Student: The target is citrate lyase holo-[acyl-carrier protein] synthase from Lactobacillaceae.

Target sequence: MASIFSTGEPQVISDVLNNRDQRAALQRHLLEWSPGETLIAIKLNIPGPIKNNAPIRQLFARGTARFYNQLKARTHDFLTAAQWDKPTGNELFITTPLDAVTVKRMAVQFEDHDHLGRLFDVDVMDASHPRALSRADFKMPVRKCLICNRIAKDCARSRRHSVTTLQTRISEIYAAEFNAGQGREPWMN

Starting minibinder: SEIEKLFEENADFIKNIKTNKDLEKLFEIVLNSPAFKKLSEENRKKVLEIFKFYQRLFESAAEEQRQLIVRRLLKALIHVFKKAE

Modelled complex:
């Protein structure tokens, strides 16, 4: 299986922290500029220094397209407030008058059940929850690890899986999502 | 409120905003209004930031989304003006 992490601009911790600060500032402004609305902030969880390249952009585009379809099934009243495509990653910011709890349930459903969902963080915020709604506050299922059935934050805290192992799994997910559409039959492998 | 009356007085123009120039005319109407001139420096800055944000969305939007963007702009502006009262 070929790695999708062979290209891209490596990022260091200062790049990631600077982007985090820019994201926090934008999120605060979007809540102020869209009063009474719910903010959806979507990004990928990508291990290692390569945070963006053509395959990663494809993963982001495919997953967000499916999330948009779920949102469209619920409402036509939403706006793409910002879209980032930076060496630090892809990010999408959406505002909608749908209530934050309804949107959080959609986010959790996407994260847990979409083929790409475990790669995504779909954060949901409003004026009452500027630090995003949590799954625990609304008795929603805990997030599972990308590799195993353990709780995602427990695997991350214990560093149970190496960067290489996580990157290999993401490359497998990419191949399953994009190579399946090449018309290959199992007997042709 | 003063800003809501301003928007009602210009309702036919607002419902027919289609181009960037139309949106710029709405901006001029608000900036020249007595309601805007009564705002604090901080709230004037918020209004200008709101216009800049929604103008960017409007410029890049598909035609069918432009009126939605205008409605959200009005809602955001009304919020700032009412909170300032």
């Amino acid at each position: 299986m070929a790695s999708i992490f062979s290209t891209g601009e490596p990022q260091v911790i200062s790049d990631v922290l600077n982007n985090r600060d820019q994201r926090a500032a934008l999120q605060r402004h979007l809540l102020e500029w869209s009063p009474g609305e719910t903010l959806i902030a979507i990004k990928l969880n990508i291990p290692g220094p390569i945070k963006n390249n053509a395959p990663i952009r494809q993963l982001f585009a495919r997953g967000t397209a499916r999330f948009y379809n779920q949102l469209k099934a619920r409402t036509h009243d939403f706006l793409t407030a910002a879209q980032w495509d930076k060496p630090t990653g892809n990010e999408l910011f959406i505002t909608t008058p749908l209530d934050a709890v309804t949107v959080k349930r959609m986010a959790v459903q996407f994260e847990d059940h979409d083929h790409l969902g475990r790669l995504f963080d779909v954060d949901v915020m409003d004026a009452s929850h500027p630090r995003a709604l949590s799954r625990a506050d609304f008795k929603m299922p805990v997030r599972k690890c990308l590799i195993c059935n353990r709780i995602a934050k427990d695997c991350a805290r214990s560093r149970r899986h190496s960067v290489t192992t996580l990157q290999t799994r993401i490359s497998e997910i990419y191949a399953a999502e994009f190579n399946a559409g090449q018309g290959r039959e199992p007997w042709m492998n | 409120s003063e800003i809501e009356k301003l928007f009602e007085e210009n309702a036919d123009f607002i419902k027919n905003i289609k181009t960037n120039k139309d949106l710029e005319k709405l901006f001029e109407i608000v900036l020249n209004s007595p309601a805007f001139k009564k705002l604090s420096e901080e709230n004037r800055k918020k209004v200008l930031e709101i216009f800049k944000f929604y103008q960017r969305l409007f410029e890049s939007a598909a035609e069918e989304q432009r009126q939605l963007i205008v409605r959200r702009l009005l809602k955001a502006l009304i919020h700032v003006f009412k909170k300032a009262e």

Tutor: All structures and changes in binding here are computed, not measured.

Student: What does L68I+H79I do? Both sit in binder helix 5, where L68 rests against target D77 and L79, and H79 against target P35.

Tutor: This mutant is a poorer predicted binder, so the starting design stays. Binder I79 still meets P35, but I68 only grazes its patch. Isoleucine branches close to the backbone and may lack leucine's reach, though the substitutions aren't tested separately.

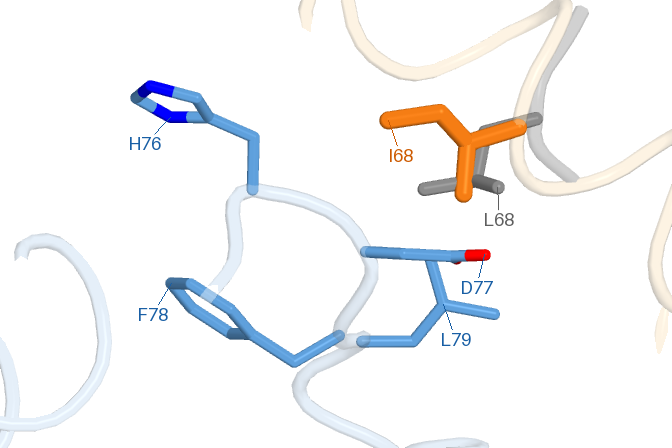
L68I beside target H76, D77, F78 and L79, with the old side chain gray, the new one orange and target residues blue. Each close-up shows one of several predicted models, with close polar atoms joined by dashes; only those that persist from model to model count as bonds in the text.

Student: And R72H+A76G, in the same helix? Binder R72 forms salt bridges with target E37 and D77 and lies against target L79 and P97. Binder A76 touches target P35.

Tutor: Predicted binding is greatly reduced. H72 hydrogen-bonds to target E37 and T95, but the salt bridges vanish, and both G76 and binder H79 lose hold of P35. Histidine is shorter and usually neutral, so it probably can't replace arginine between the acids. Glycine may also loosen the helix.

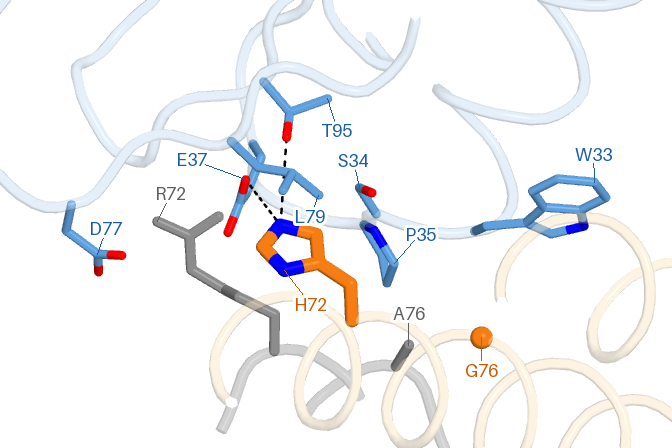
R72H+A76G near target P35, E37, D77 and T95.

Student: What about Y54L+Q65D? Y54, in binder helix 4, hydrogen-bonds to the backbone of target W33. Q65, in helix 5, brushes target F78 and L79.

Tutor: It ranks far lower. Neither new residue keeps a steady contact, and binder F53 and L68 lose contacts with target A81 and L79, respectively. Leucine has no hydroxyl to offer, and aspartate adds negative charge near an already acidic loop. Either could contribute.

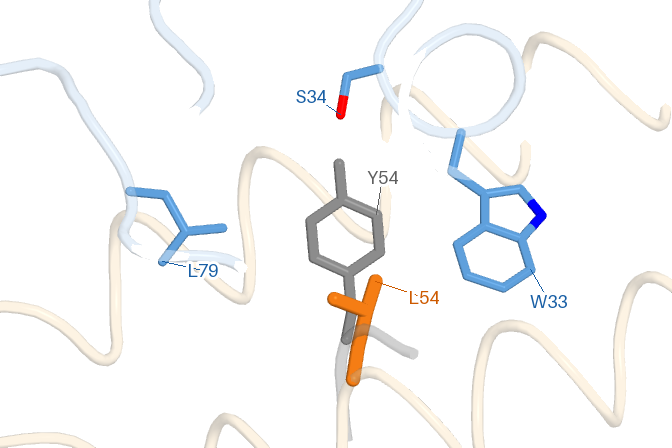
Y54L with target W33, S34 and L79.

Student: How does R72Y+K75Y fare? It replaces the binder's salt-bridging arginine and a helix 5 lysine that just reaches target P35.

Tutor: The calculation strongly disfavors it and finds no reliable placement for the binder, so there are no contacts to read. Removing positive charges beside target E37 and D77 is a plausible cause.

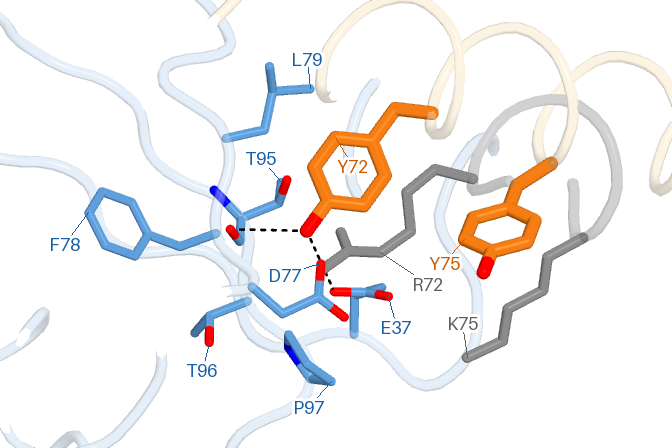
R72Y+K75Y with target E37, D77, L79 and P97.

Student: What happens with Q65M+L68V? Binder Q65 skims target F78 and L79, while L68 sits against target D77 and L79.

Tutor: The pair is predicted to weaken binding. M65 makes the same faint contacts as glutamine, and V68 hardly reaches its partners. The shorter valine may leave a gap that methionine doesn't make up for.

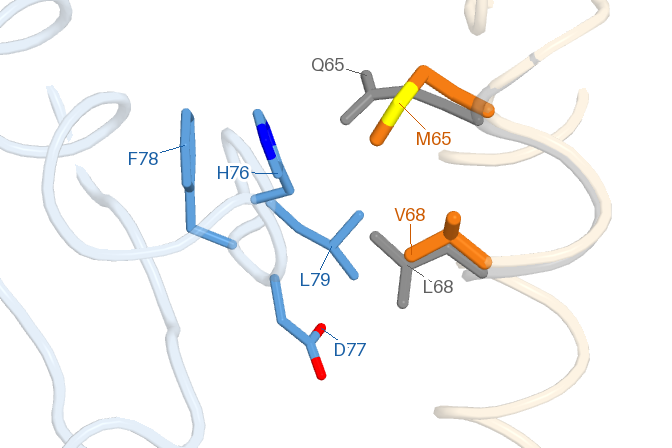
L68V+Q65M beside target H76, D77, F78 and L79.

Student: And N20D+E24K? Both are in binder helix 2, with no lasting target contact.

Tutor: Predicted binding is essentially unchanged, and the starting design remains the best design so far. The new side chains also stay clear of the target. Binder E49 loses its contact with target W33 at no evident cost, so that contact may matter little.

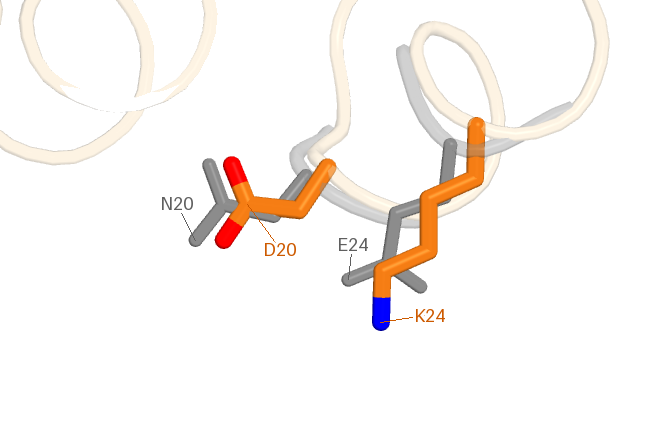
N20D+E24K, with no target residue close enough to draw.

Student: What of E49V+Q65V? E49, in binder helix 4, leans on target W33, and Q65 lightly touches target F78 and L79.

Tutor: That mutant ranks lower. V49 still meets W33 and V65 still brushes L79, so the contacts explain little. Valine is a poor helix former, which might count at either site.

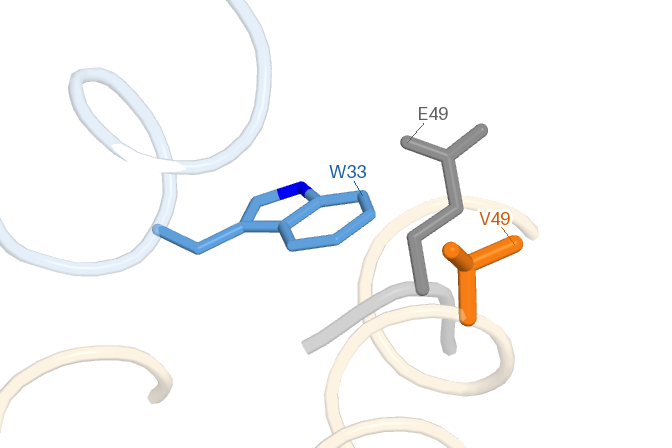
E49V beside target W33.

Student: What does E49P+K75R do? Binder E49 rests on target W33, and K75 makes only a glancing contact with target P35.

Tutor: Predicted binding is improved, and this becomes the best design so far. R75 forms a salt bridge with target E37 and lies against P97, while binder R72 gains a hydrogen bond to the backbone of target T95. P49 only grazes W33, and binder Y54 trades the W33 backbone for target S34. Arginine's broad charged tip plausibly suits this loop, but the proline can't be denied a share of the credit.

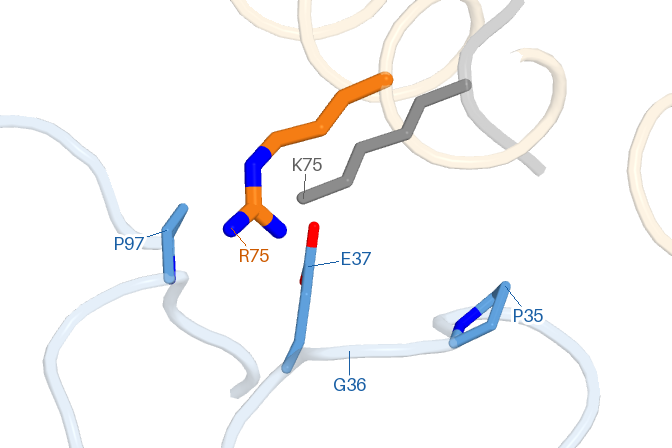
K75R with target P35, G36, E37 and P97.

Student: Building on that, what about F53T+Y54G? In binder helix 4, F53 nestles against target L30, W33 and A81, and Y54 hydrogen-bonds to target S34.

Tutor: It is a much poorer predicted binder, and the binder shifts position. T53 touches W33 and hydrogen-bonds to target H29, but leaves L30 and A81, while G54 scarcely meets W33. Helix 5 also loses contacts with target P35 and P97. The aromatic rings probably help seat the binder, and such small replacements can't fill their space.

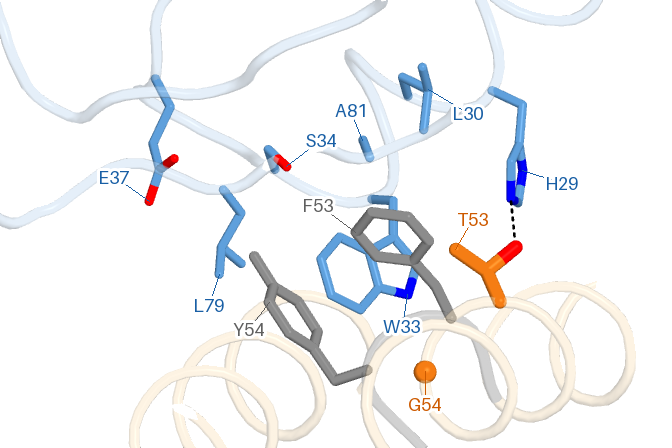
F53T+Y54G among target H29, L30, W33, S34 and A81.

Student: And I69F+R72Y? Binder I69, in helix 5, touches target L79. R72 pairs with target E37 and D77, contacts L79 and P97, and hydrogen-bonds to T95.

Tutor: Predicted binding is reduced. Both rings meet target L79, and Y72 hydrogen-bonds to the backbone of target F78, but the salt bridges from position 72 are gone. Binder R75 picks up D77, which may explain why the loss is milder than with R72Y+K75Y.

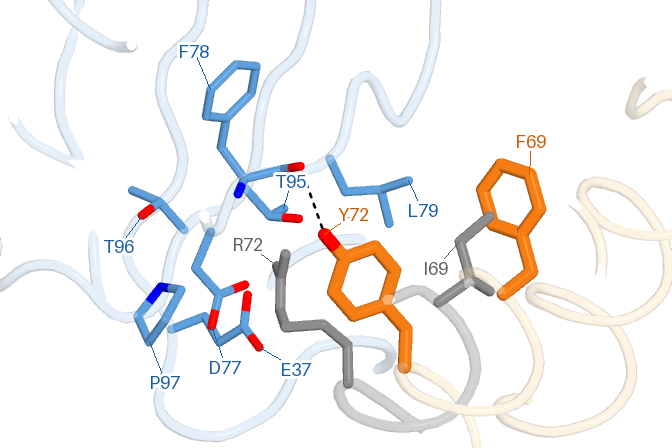
R72Y+I69F with target E37, D77, F78 and L79.

Student: How about R56D+L68M? R56, in binder helix 4, just brushes target W33, and L68 lies against target D77 and L79.

Tutor: The calculation disfavors it. D56 makes no steady contact, while M68 keeps L79 and exchanges D77 for target F78. Flexible methionine may fit less well, or the charge reversal may be costly; the contacts don't settle it.

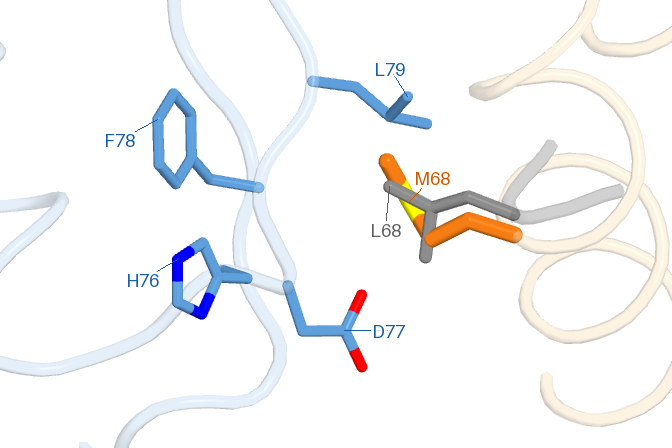
L68M beside target H76, D77, F78 and L79.

Student: What does R72S+R75Q give? Both binder arginines pair with target E37 and touch P97, and R72 also reaches target D77, L79 and T95.

Tutor: It is predicted to weaken binding greatly, and no dependable bound arrangement emerges. Serine and glutamine can hydrogen-bond, but neither is charged and serine is very short. Polarity alone seems insufficient here.

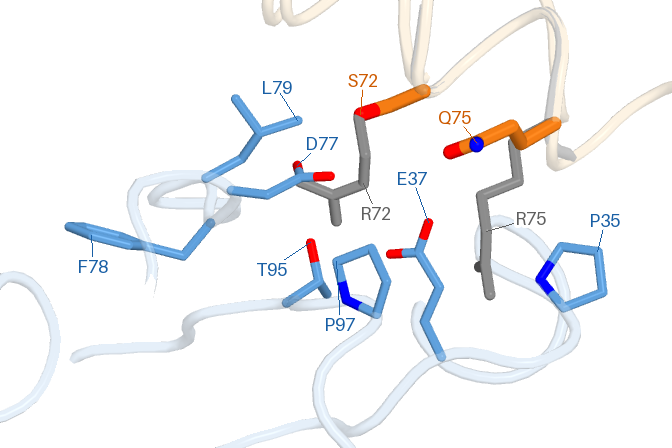
R72S+R75Q laid onto the earlier design's pose, near target E37, D77, T95 and P97.

Student: Suppose L68I+H79I is made again, now with P49 and R75 present? Binder L68 still touches target D77 and L79, and H79 target P35.

Tutor: This time it ranks about level, and it isn't kept. I68 only skims target L79, and binder I79 stays against P35. The added contacts from the arginines may make position 68 less critical. A pair's effect can depend on the rest of the design.

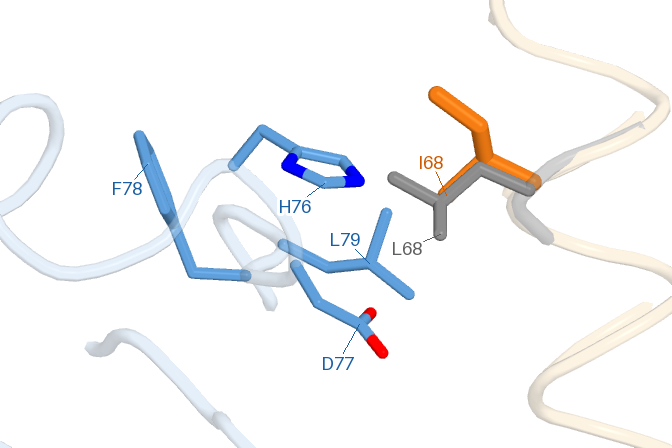
L68I with target H76, D77, F78 and L79.

Student: And R75H+H79L? Binder R75 bridges to target E37 and touches P97, while H79 rests on target P35.

Tutor: Predicted binding hardly changes, so the best design so far stands. H75 loses the salt bridge and only grazes P35 and E37, while binder L79 sits against P35. Either that bridge is dispensable with R72 present, or leucine on the nonpolar proline ring offsets its loss.

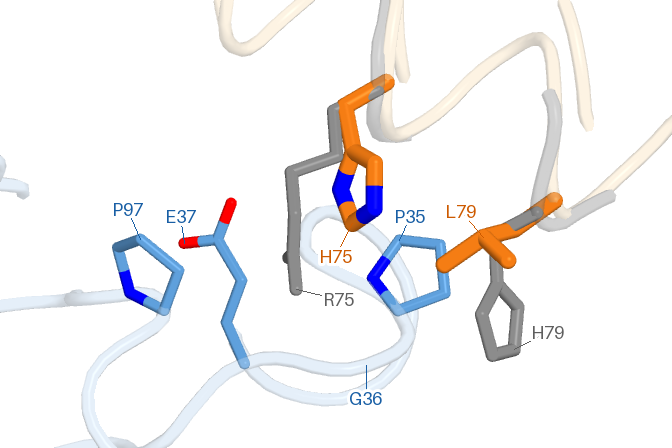
R75H+H79L near target P35, G36, E37 and P97.

Student: What about I69Q+R72E? Binder I69 contacts target L79, and R72 lies between target E37 and D77.

Tutor: The mutant ranks far lower, with no trustworthy model of the complex. Glutamate would put a negative charge between two acids, so repulsion is likely. Glutamine also makes a hydrophobic contact site polar.

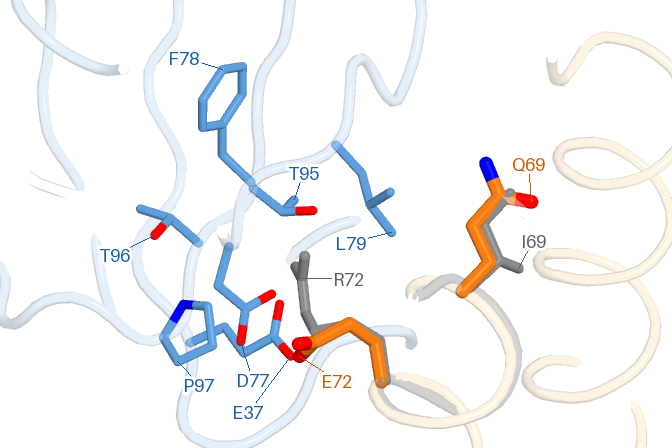
R72E+I69Q laid onto the earlier design's pose, with target E37, D77 and L79.

Student: How does Q65K+H79I do? Binder Q65 has no steady contact in this design, and H79 touches target P35.

Tutor: It is a better predicted binder and becomes the best design so far. K65 brushes target F78, I79 rests on P35, and binder R75 gains a hydrogen bond to the P35 backbone. Isoleucine may suit the proline ring, and lysine the nearby acidic loop. But H79I brings no gain when paired with L68I, so it can't be credited alone.

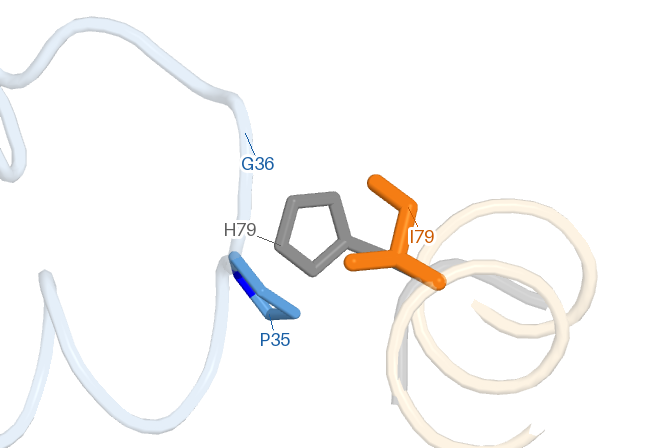
H79I beside target P35 and G36.

Student: And F53R+A76V? Binder F53 sits against target L30, W33 and A81, and A76 against target P35.

Tutor: Predicted binding is sharply reduced, and the binder can't be placed with any certainty. Arginine would bring a charge into a hydrophobic patch, and valine may crowd P35. Either could be responsible.

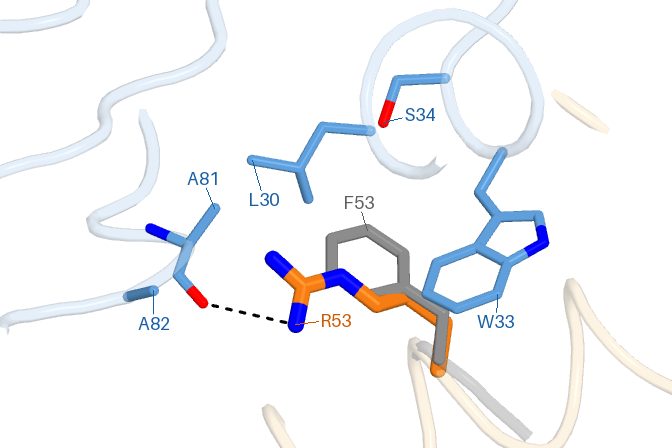
F53R with target L30, W33, S34, A81 and A82.

Student: Which design comes out best overall?

Tutor: The one carrying E49P+Q65K+K75R+H79I. It ranks far above the start, and its interface is predicted with confidence.

Final sequence: SEIEKLFEENADFIKNIKTNKDLEKLFEIVLNSPAFKKLSEENRKKVLPIFKFYQRLFESAAEEKRQLIVRRLLRALIIVFKKAE

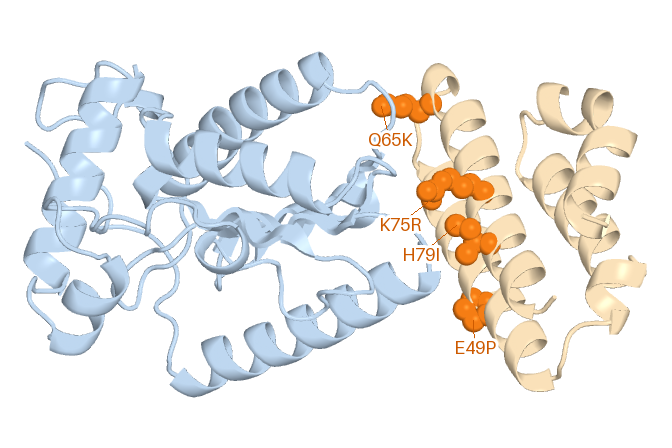
The whole final complex, target pale blue and binder pale orange, with side chains that differ from the start as orange spheres.

Student: So what does this target want from a binder?

Tutor: The predictions favor hydrophobic contacts flanking a positively charged center. Binder R72 pairs with target E37 and D77 and hydrogen-bonds to T95. Every mutant replacing it ranks lower, although each carries another substitution too. Binder R75 adds contacts with E37, P97 and the backbone of P35 and G36, but appears more replaceable.

On helix 4, the predictions favor aromatic F53 against target L30, W33 and A81, flanked by nonpolar I50 and L57, which are never varied. Y54 is worth retaining, though it makes no steady contact in the final model. On helix 5, they favor L68 and I69 against target L79, with small A76 and hydrophobic I79 against target P35.

The calculation disfavors mutants that neutralize or reverse the charge at binder position 72, shrink the rings at 53 and 54, put a charge at 53, or place glycine or valine at 76. Alternatives to leucine at 68 bring no predicted gain. Since all substitutions come in pairs, these preferences for individual positions remain inferences.